The target is the cell division protein SepF from a Candidatus Aenigmatarchaeota archaeon.

Target sequence: MGIFDVFKGKKSSEDSVEFPEEEKTKERMHIRIESIGGLGDVERVASYVKQGNIILIKVKDLQKNDVGLFQTCLQKMKRLTTQFNWDMVALPEGYVLVTPSFARIERPEE

Starting nanobody, numbered sequentially along the chain: DVQLQASGGGSVQAGGSLRLSCVASQNVVRDYIMGWYRQVPGSQRERVALIFGDFINYAGSVEGRFTISRDNAKNSIYLQMNNLKPEDSAVYYCRASLGGDYWGQGTQVTVSS

Backbone model:
């Protein structure tokens, strides 16, 4: 019965393959909290979304300080979401959520 | 492509009340910046009230007297106008803006002293 591919043992490491720890090799996706005070901030936030970040935008202060600029900034952000196939939704407490194309924001039914 | 129909205008004496309604032909009221604007002939339209998510904004001249609200199920917004003054006389327009920019045709409000 000389089947000993005895040399296979050198690394019978079936064990040496290791373990598992876990999945720490994958970087976490980032969710950024940002504020917008003008059109330059829209471009900055858009660059973060292009990098694959989910962005939570606080718009309450902009709306109080300059409602016209608030509208212009949100309209520009919405055009970018259409252009790049992102998603965008208003949230309670004066926030807007923007997600990159791999994430879809599910709305409650109704 | 979105049609907005404003209604509820009319004549009222100072101190009176009116309620304006605006119905949208598509489901935009939930997600758009919705608002009421008014215009006296010869002037630019001025913002009266806006609603977006939970945020509501009023022009200072109407704060405390006017209340904007919405009903997502009816795809409508409203403007309750109390304690009306002659300077509130104008054509009132509703607006839906965010994914587009759409205006209603307006409804006249006339407040006599």
């Amino acid at each position: 019965m000389g089947i000993f591919d005895v040399f296979k043992g050198k690394k019978s490491s079936e064990d040496s393959v290791e373990f598992p720890e876990e999945e720490k090799t994958k970087e976490r996706m980032h969710i950024r909290i940002e504020s917008i005070g003008g059109l330059g901030d829209v471009e900055r936030v858009a660059s973060y979304v292009k990098q694959g970040n989910i962005i939570l935008i606080k718009v309450k202060d902009l709306q109080k300080n300059d409602v016209g600029l608030f509208q212009t900034c949100l309209q520009k952000m919405k055009r970018l979401t259409t252009q790049f196939n992102w998603d965008m939704v208003a949230l309670p407490e004066g926030y807007v959520l923007v997600t990159p194309s791999f994430a879809r924001i599910e709305r409650p039914e109704e | 492509d979105v049609q907005l129909q404003a209604s509820g205008g009319g004549s009222v004496q100072a101190g009176g009340s009116l309620r304006l309604s605006c119905v949208a032909s598509q489901n935009v009221v939930r997600d758009y910046i919705m608002g009421w604007y008014r215009q006296v002939p010869g002037s630019q339209r001025e913002r009266v009230a806006l609603i977006f998510g939970d945020f509501i904004n009023y022009a200072g001249s109407v704060e405390g007297r006017f209340t904007i609200s919405r009903d997502n199920a009816k795809n409508s917004i409203y403007l309750q106008m109390n304690n009306l003054k002659p300077e509130d006389s104008a054509v009132y327009y509703c607006r839906a803006s965010l994914g587009g920019d759409y205006w209603g045709q307006g409804t006249q409000v006339t407040v006599s002293s």

All the structures and binding effects described here were predicted by computer, and none was measured at the bench.

## Mutant 1: N57H

Carrying N57H, the binder was predicted to bind better than the starting design. This CDR2 position lay against V67, on a target helix, both before and after the mutation. The partner had not changed, but a flat imidazole ring may cover a valine better than a small polar amide does. The mutant became the incumbent.

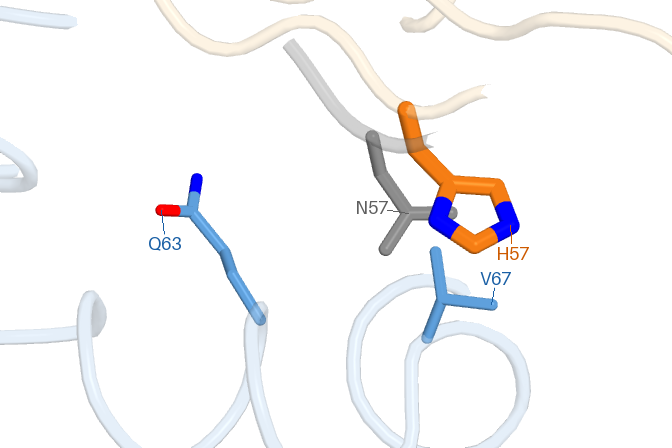
N57H beside target Q63 and V67, with the old side chain in gray, the new one in orange and the target's residues in blue. Throughout, dashed lines are the polar contacts of just the one model drawn; the text counts only contacts that most of the models share.

## Mutant 2: I33P

Adding I33P to the binder was expected to make binding far weaker. In the incumbent, this CDR1 isoleucine rested against target Q71, whereas the proline mutant could not be placed reliably on the target. Proline restricts the backbone and removes its amide hydrogen, so it may have distorted the loop as well as taking away a useful aliphatic surface.

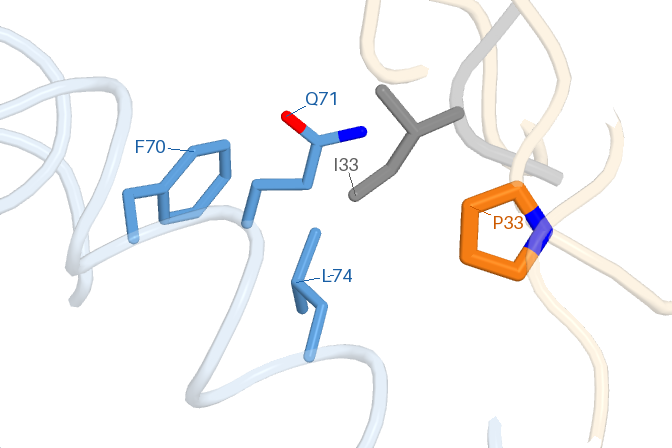
I33P with target F70, Q71 and L74.

## Mutant 3: L50G

According to the prediction, the L50G mutant bound the target far worse than the incumbent. The CDR2 leucine had been in contact with target V67 and Q71, one helical turn apart. With glycine, no convincing complex emerged. Removing the whole side chain probably left a hollow where the binder had met the helix.

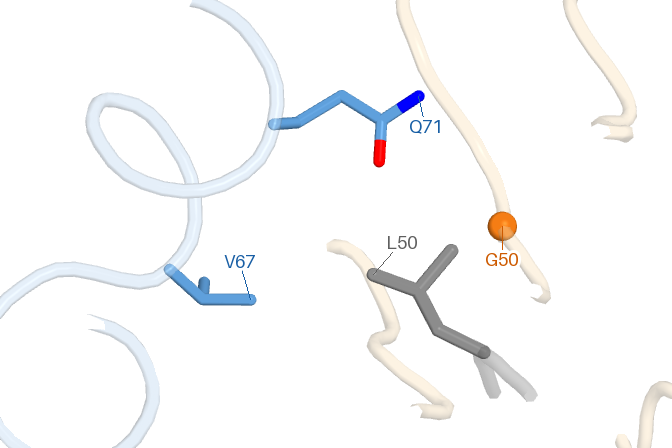
L50G with target V67 and Q71.

## Mutant 4: D54E

With D54E, the binder was predicted to bind worse than the incumbent. The CDR2 aspartate touched target P92 and hydrogen-bonded to the backbone of target E93, despite lying near that residue's negative charge. Glutamate kept the proline contact and the nearby like charge, but lacked the hydrogen bond in this model. The longer side chain may fit this spot less neatly, though the missing bond need not have been the cause.

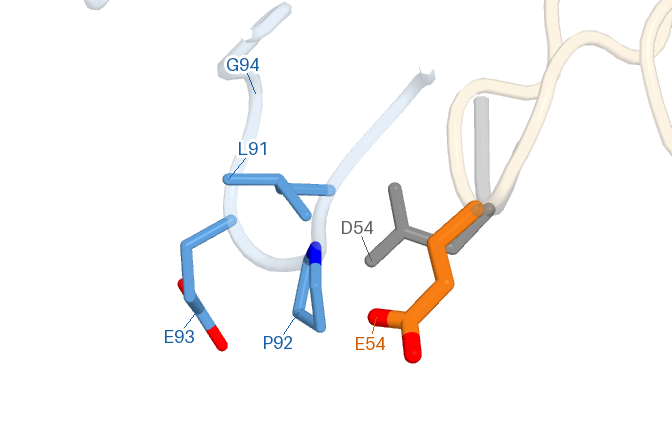
D54E alongside target L91, P92, E93 and G94.

## Mutant 5: F55Y

Adding F55Y was expected to leave binding about the same. The CDR2 phenylalanine nestled among target Q63, V67 and F70. Tyrosine stayed against Q63 and F70 and gained a hydrogen bond to the Q63 backbone, but gave up V67. The gain and loss may have roughly cancelled, with the aromatic ring doing most of the work in either case. The incumbent kept F55.

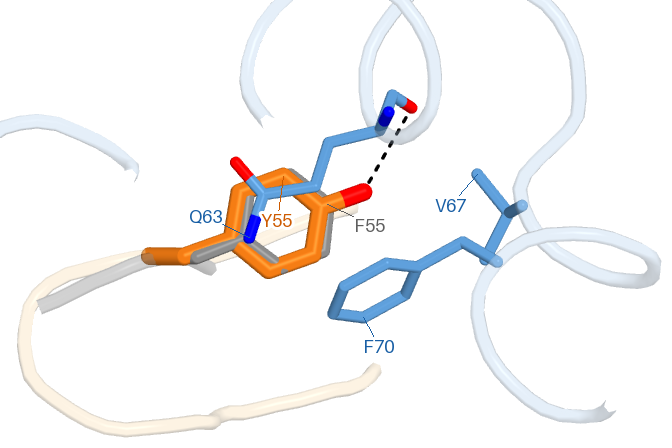
F55Y with target Q63, V67 and F70.

## Mutant 6: F52V

The prediction had the F52V mutant binding worse than the incumbent. F52, in CDR2, spanned a hydrophobic patch formed by the target's helical residues F70 and L74 and its strand residues A90 and V96. Valine reached only F70. Being nonpolar was apparently not enough here, and the side chain also needed the size to bridge helix and sheet.

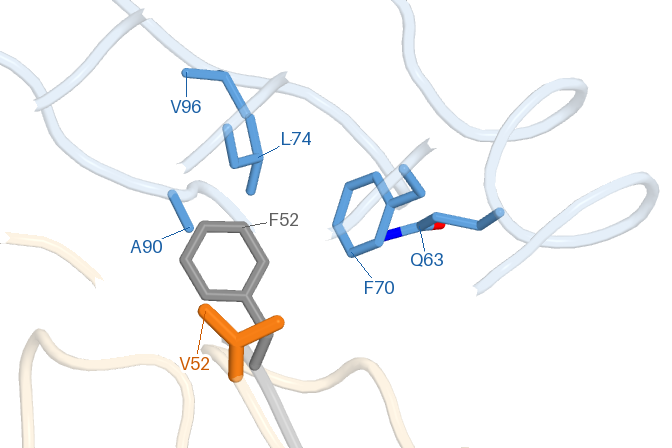
F52V with target F70, L74, A90 and V96.

## Mutant 7: L98K

Carrying L98K, the binder was predicted to bind far worse than the incumbent. The CDR3 leucine had leaned on target L74 and K78, and the lysine mutant yielded no trustworthy binding arrangement. A leucine can lie comfortably along the hydrocarbon stem of a lysine. A second lysine would instead bring positive charge close to K78 and offer L74 a poorer partner, which may explain the result.

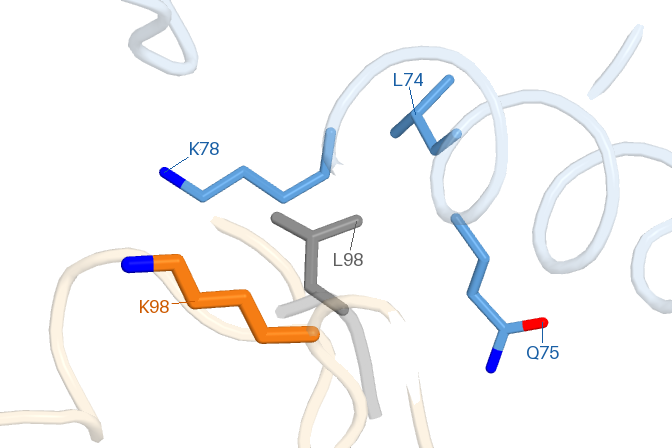
L98K laid onto the earlier design's pose, with target L74, Q75 and K78.

## Mutant 8: I33L

Adding I33L to the binder was expected to make little difference. Leucine preserved the contact with target Q71 and also reached target L74. Elsewhere, binder Y32 met target K78 and binder D101 hydrogen-bonded to target Q75, while binder R47 left target V67 and binder L98 left target L74 and K78.

This looked like an even trade, suggesting that position 33 accepted another aliphatic side chain much more readily than proline. The incumbent kept I33.

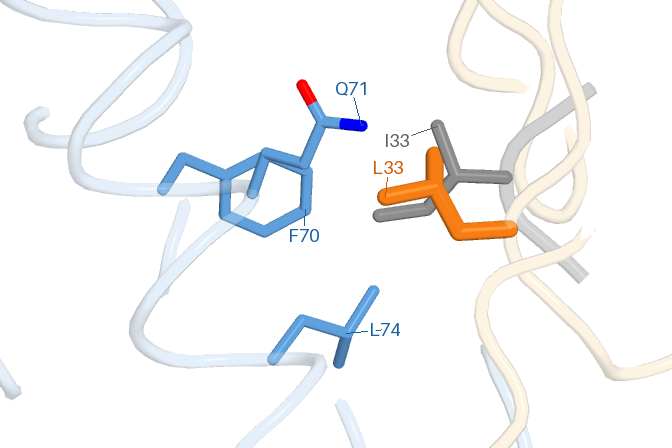
I33L with target F70, Q71 and L74.

## Mutant 9: D31E

According to the prediction, the D31E mutant bound better than the incumbent. Either acid at this CDR1 position formed a salt bridge with target R107, but with glutamate the binder's R30 no longer sat close to that arginine. The extra reach may have preserved the ion pair while letting the positive charges move apart. The design with N57H+D31E became the incumbent.

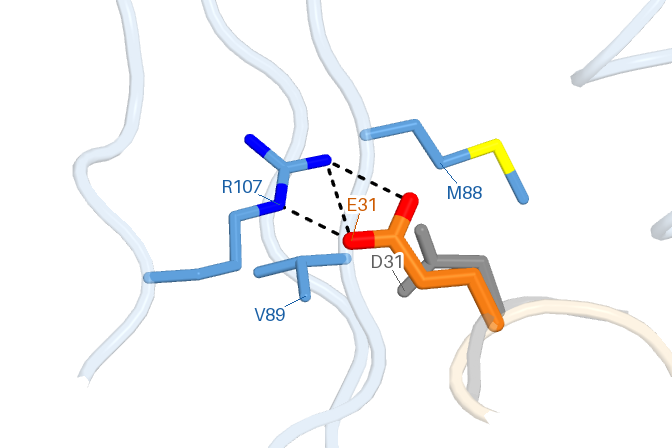
D31E with target M88, V89 and R107.

## Mutant 10: R30F

With R30F, the binder was predicted to bind worse than the incumbent. The CDR1 arginine only grazed P108 and E110 at the target's C-terminal end, and phenylalanine found no consistent partner. Such slight contacts explain little. A loose attraction to E110 may have been lost, or an exposed position may simply have suited a polar residue better.

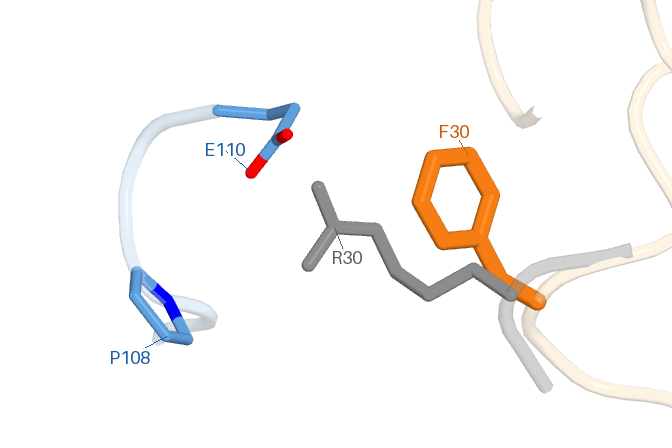
R30F with target P108 and E110.

## Mutant 11: G99Y

Adding G99Y was expected to weaken binding greatly. The CDR3 glycine had just brushed target K78. In the mutant, the tyrosine lay against target R79 and T82, and its backbone hydrogen-bonded to R79. These new contacts came with a different pose, so they were not simply additions to the old interface. The bulky ring, or the loss of glycine's backbone freedom, may have disfavored the original fit.

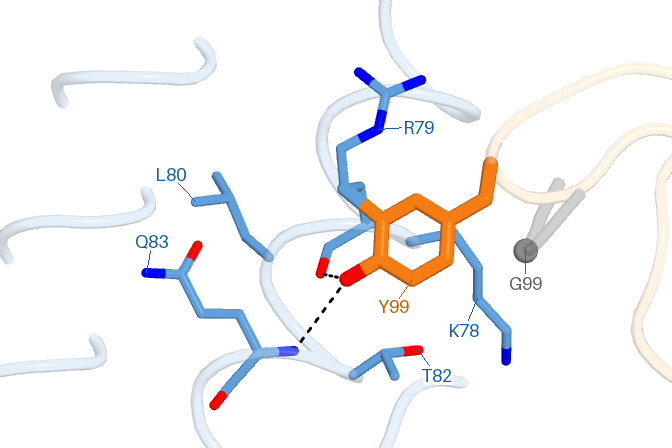
G99Y with the old binder laid onto the new pose, showing target K78, R79, T82 and Q83.

## Mutant 12: G53D

In the prediction, the G53D mutant bound far worse than the incumbent. The CDR2 glycine made only glancing contact with target A90, and with aspartate the binder had no well-defined position on the target. There was probably little room for a side chain here, least of all a short charged one facing a nonpolar part of the sheet. The loop may also have relied on glycine's flexibility.

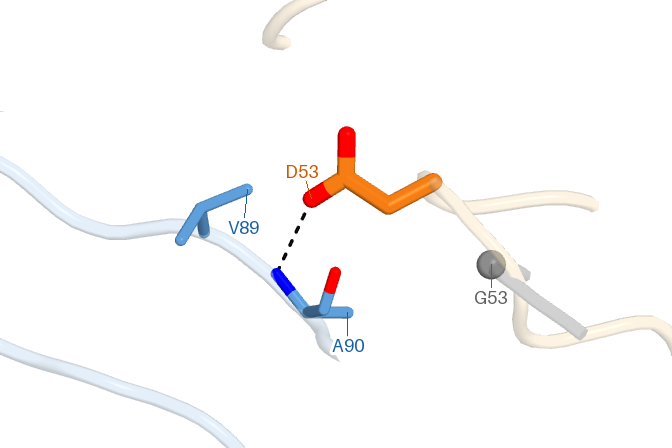
G53D with target V89 and A90.

## Mutant 13: D54E

Carrying D54E, now on the N57H+D31E background, the binder was again predicted to bind worse than the incumbent. This time glutamate retained both the contact with target P92 and the hydrogen bond to the target E93 backbone, and the close approach of like charges disappeared. The contacts therefore did not explain the decline. The shorter aspartate was preferred on both backgrounds, whether or not glutamate made the hydrogen bond.

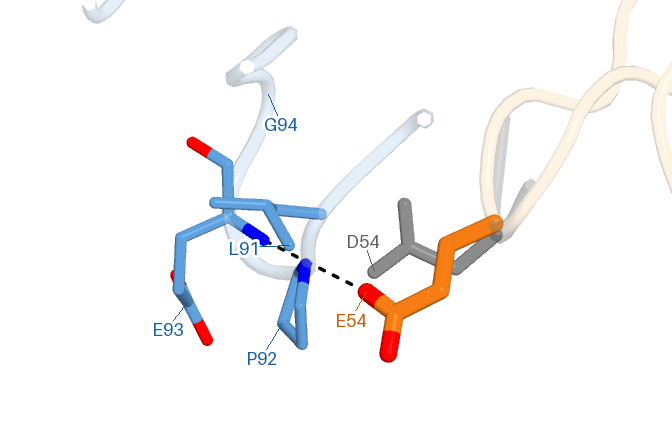
D54E on the N57H+D31E background, with target L91, P92, E93 and G94.

## Mutant 14: G53K

Adding G53K to the binder was expected to make binding weaker. Lysine made fuller contact with target A90 than glycine had, but at a price: binder E31 lost its salt bridge to target R107, binder L50 lost target Q71, and binder F52 lost target V96. The side chain seems to have nudged the surfaces apart. Since both an acid and a base did badly here, space or backbone shape probably mattered more than the sign of the charge.

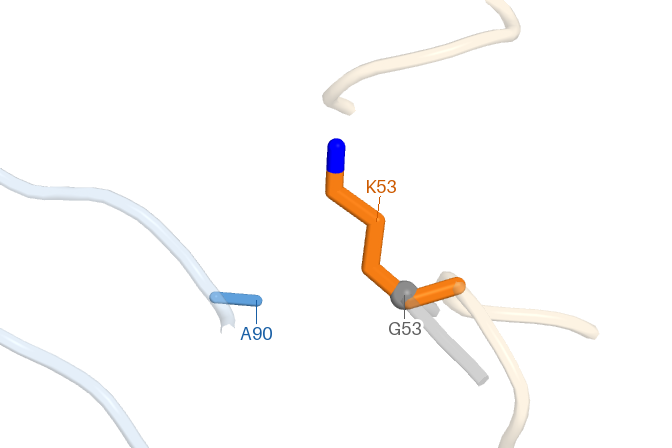
G53K with target A90.

## Mutant 15: F55K

According to the prediction, the F55K mutant bound far worse than the incumbent. Where phenylalanine had sat firmly against target Q63, V67 and F70, lysine merely skimmed target Q63 and G94. Tyrosine had been tolerated, so the likely requirement was a broad ring against this largely nonpolar helical surface, which a flexible charged chain could not supply.

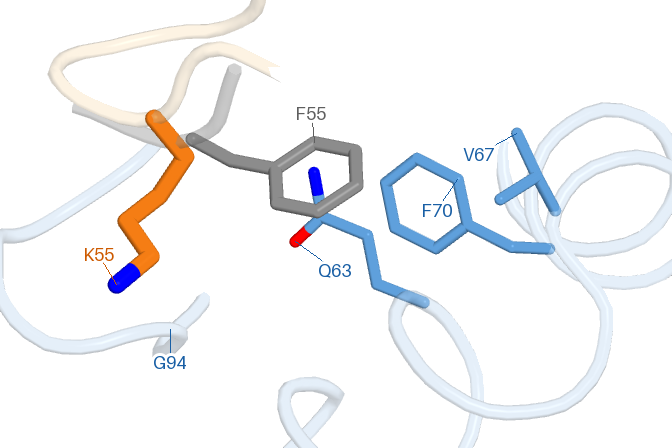
F55K with target Q63, V67, F70 and G94.

## Mutant 16: H57F

With H57F, the binder was predicted to bind about as well as the incumbent. Phenylalanine covered target V67 as histidine had, and elsewhere binder R30 came into contact with target R107. Together with the earlier gain over asparagine, this suggested that a ring was the useful feature, rather than histidine's polar nitrogens. H57 stayed.

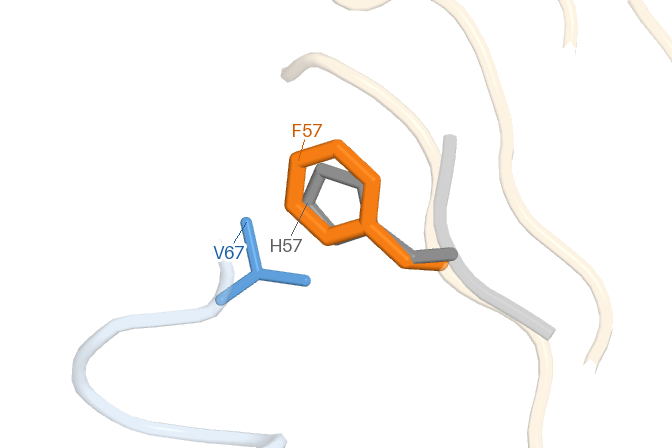
H57F with target V67.

## Mutant 17: F52R

Adding F52R was expected to make binding far weaker. Phenylalanine had occupied the patch of target F70, L74, A90 and V96, and with arginine the model could not settle on a complex. Arginine has ample length, but burying its charge among these nonpolar residues would be costly. Taken with the valine result, this pointed to a need for both bulk and hydrophobicity.

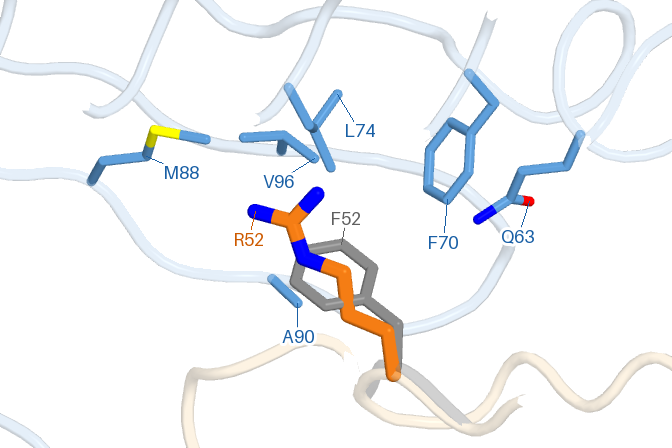
F52R laid onto the earlier design's pose, with target F70, L74, A90 and V96.

## Mutant 18: L50N

The L50N mutant was predicted to bind far worse than the incumbent. Leucine had rested on target Q71, whereas asparagine hardly reached target V67 or Q71. The disturbance spread along CDR2: binder D54 lost its hydrogen bond to the target E93 backbone, and binder F55 moved from target V67 and F70 to target K60 and G94. As glycine had also fared badly, leucine's nonpolar bulk probably helped seat the whole loop.

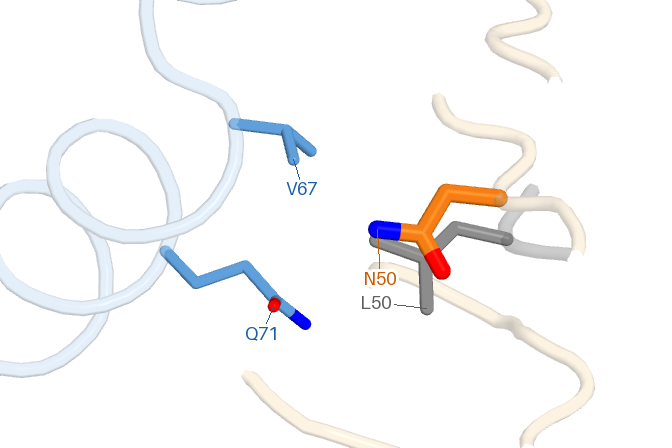
L50N with target V67 and Q71.

## Mutant 19: Y32D

Carrying Y32D, the binder was predicted to bind far better than the incumbent. Neither tyrosine nor aspartate at this CDR1 position made a lasting contact with the target. The new interaction appeared in CDR3, where the backbone of binder S97 hydrogen-bonded to target Q75. Removing the ring may have let the loops settle differently, but the contacts alone did not account for so large a gain. The mutation was kept.

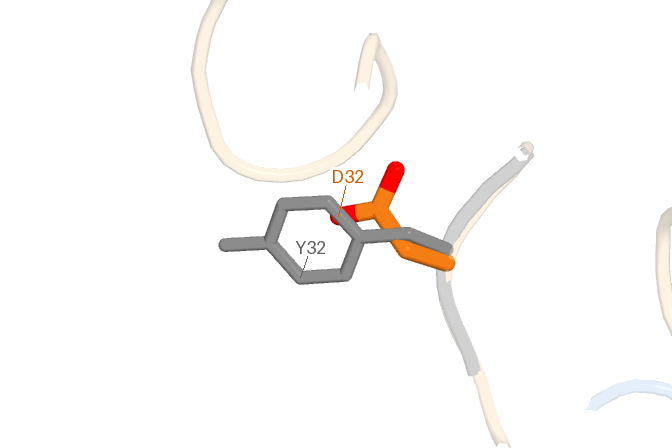
Y32D, with no target residue close enough to be drawn.

## The final design and what SepF wants

The best design carried N57H+D31E+Y32D. It was predicted to bind far better than the starting nanobody, with a confidently modelled interface.

Final sequence: DVQLQASGGGSVQAGGSLRLSCVASQNVVREDIMGWYRQVPGSQRERVALIFGDFIHYAGSVEGRFTISRDNAKNSIYLQMNNLKPEDSAVYYCRASLGGDYWGQGTQVTVSS

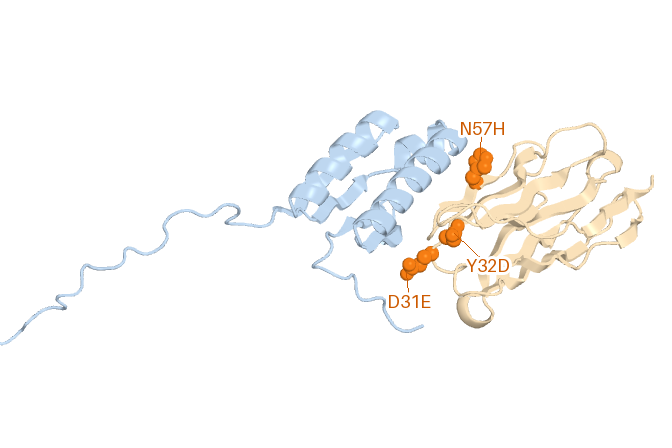
The whole final complex, with the target in pale blue, the binder in pale orange and the side chains that differ from the start as orange spheres.

The predictions favored a hydrophobic center built largely from the binder's CDR2. Position 52 did best with a large nonpolar ring across target F70, L74, A90 and V96. Position 55 accepted phenylalanine or tyrosine against target Q63 and F70, and position 57 accepted histidine or phenylalanine over target V67. Aliphatic side chains suited the rest of the helix face: binder L50 and either isoleucine or leucine at 33 against target Q71, and binder L98 against target L74 and K78.

Around that center, the models preferred acids of particular lengths: glutamate at binder 31 to pair with target R107, and aspartate at binder 54 beside target P92 and the E93 backbone. They also favored aspartate over tyrosine at 32 and arginine over phenylalanine at 30, although neither position gripped the target directly. Binder Y37, R47 and S97 hydrogen-bonded to target Q71 in the final model, but were never mutated.

The predictions argued against positive charge at binder 52, 55 or 98, smaller side chains at 50 or 52, and proline at 33. They also favored keeping the glycines at 53 and 99, where larger residues could make new contacts yet still left the binder worse off.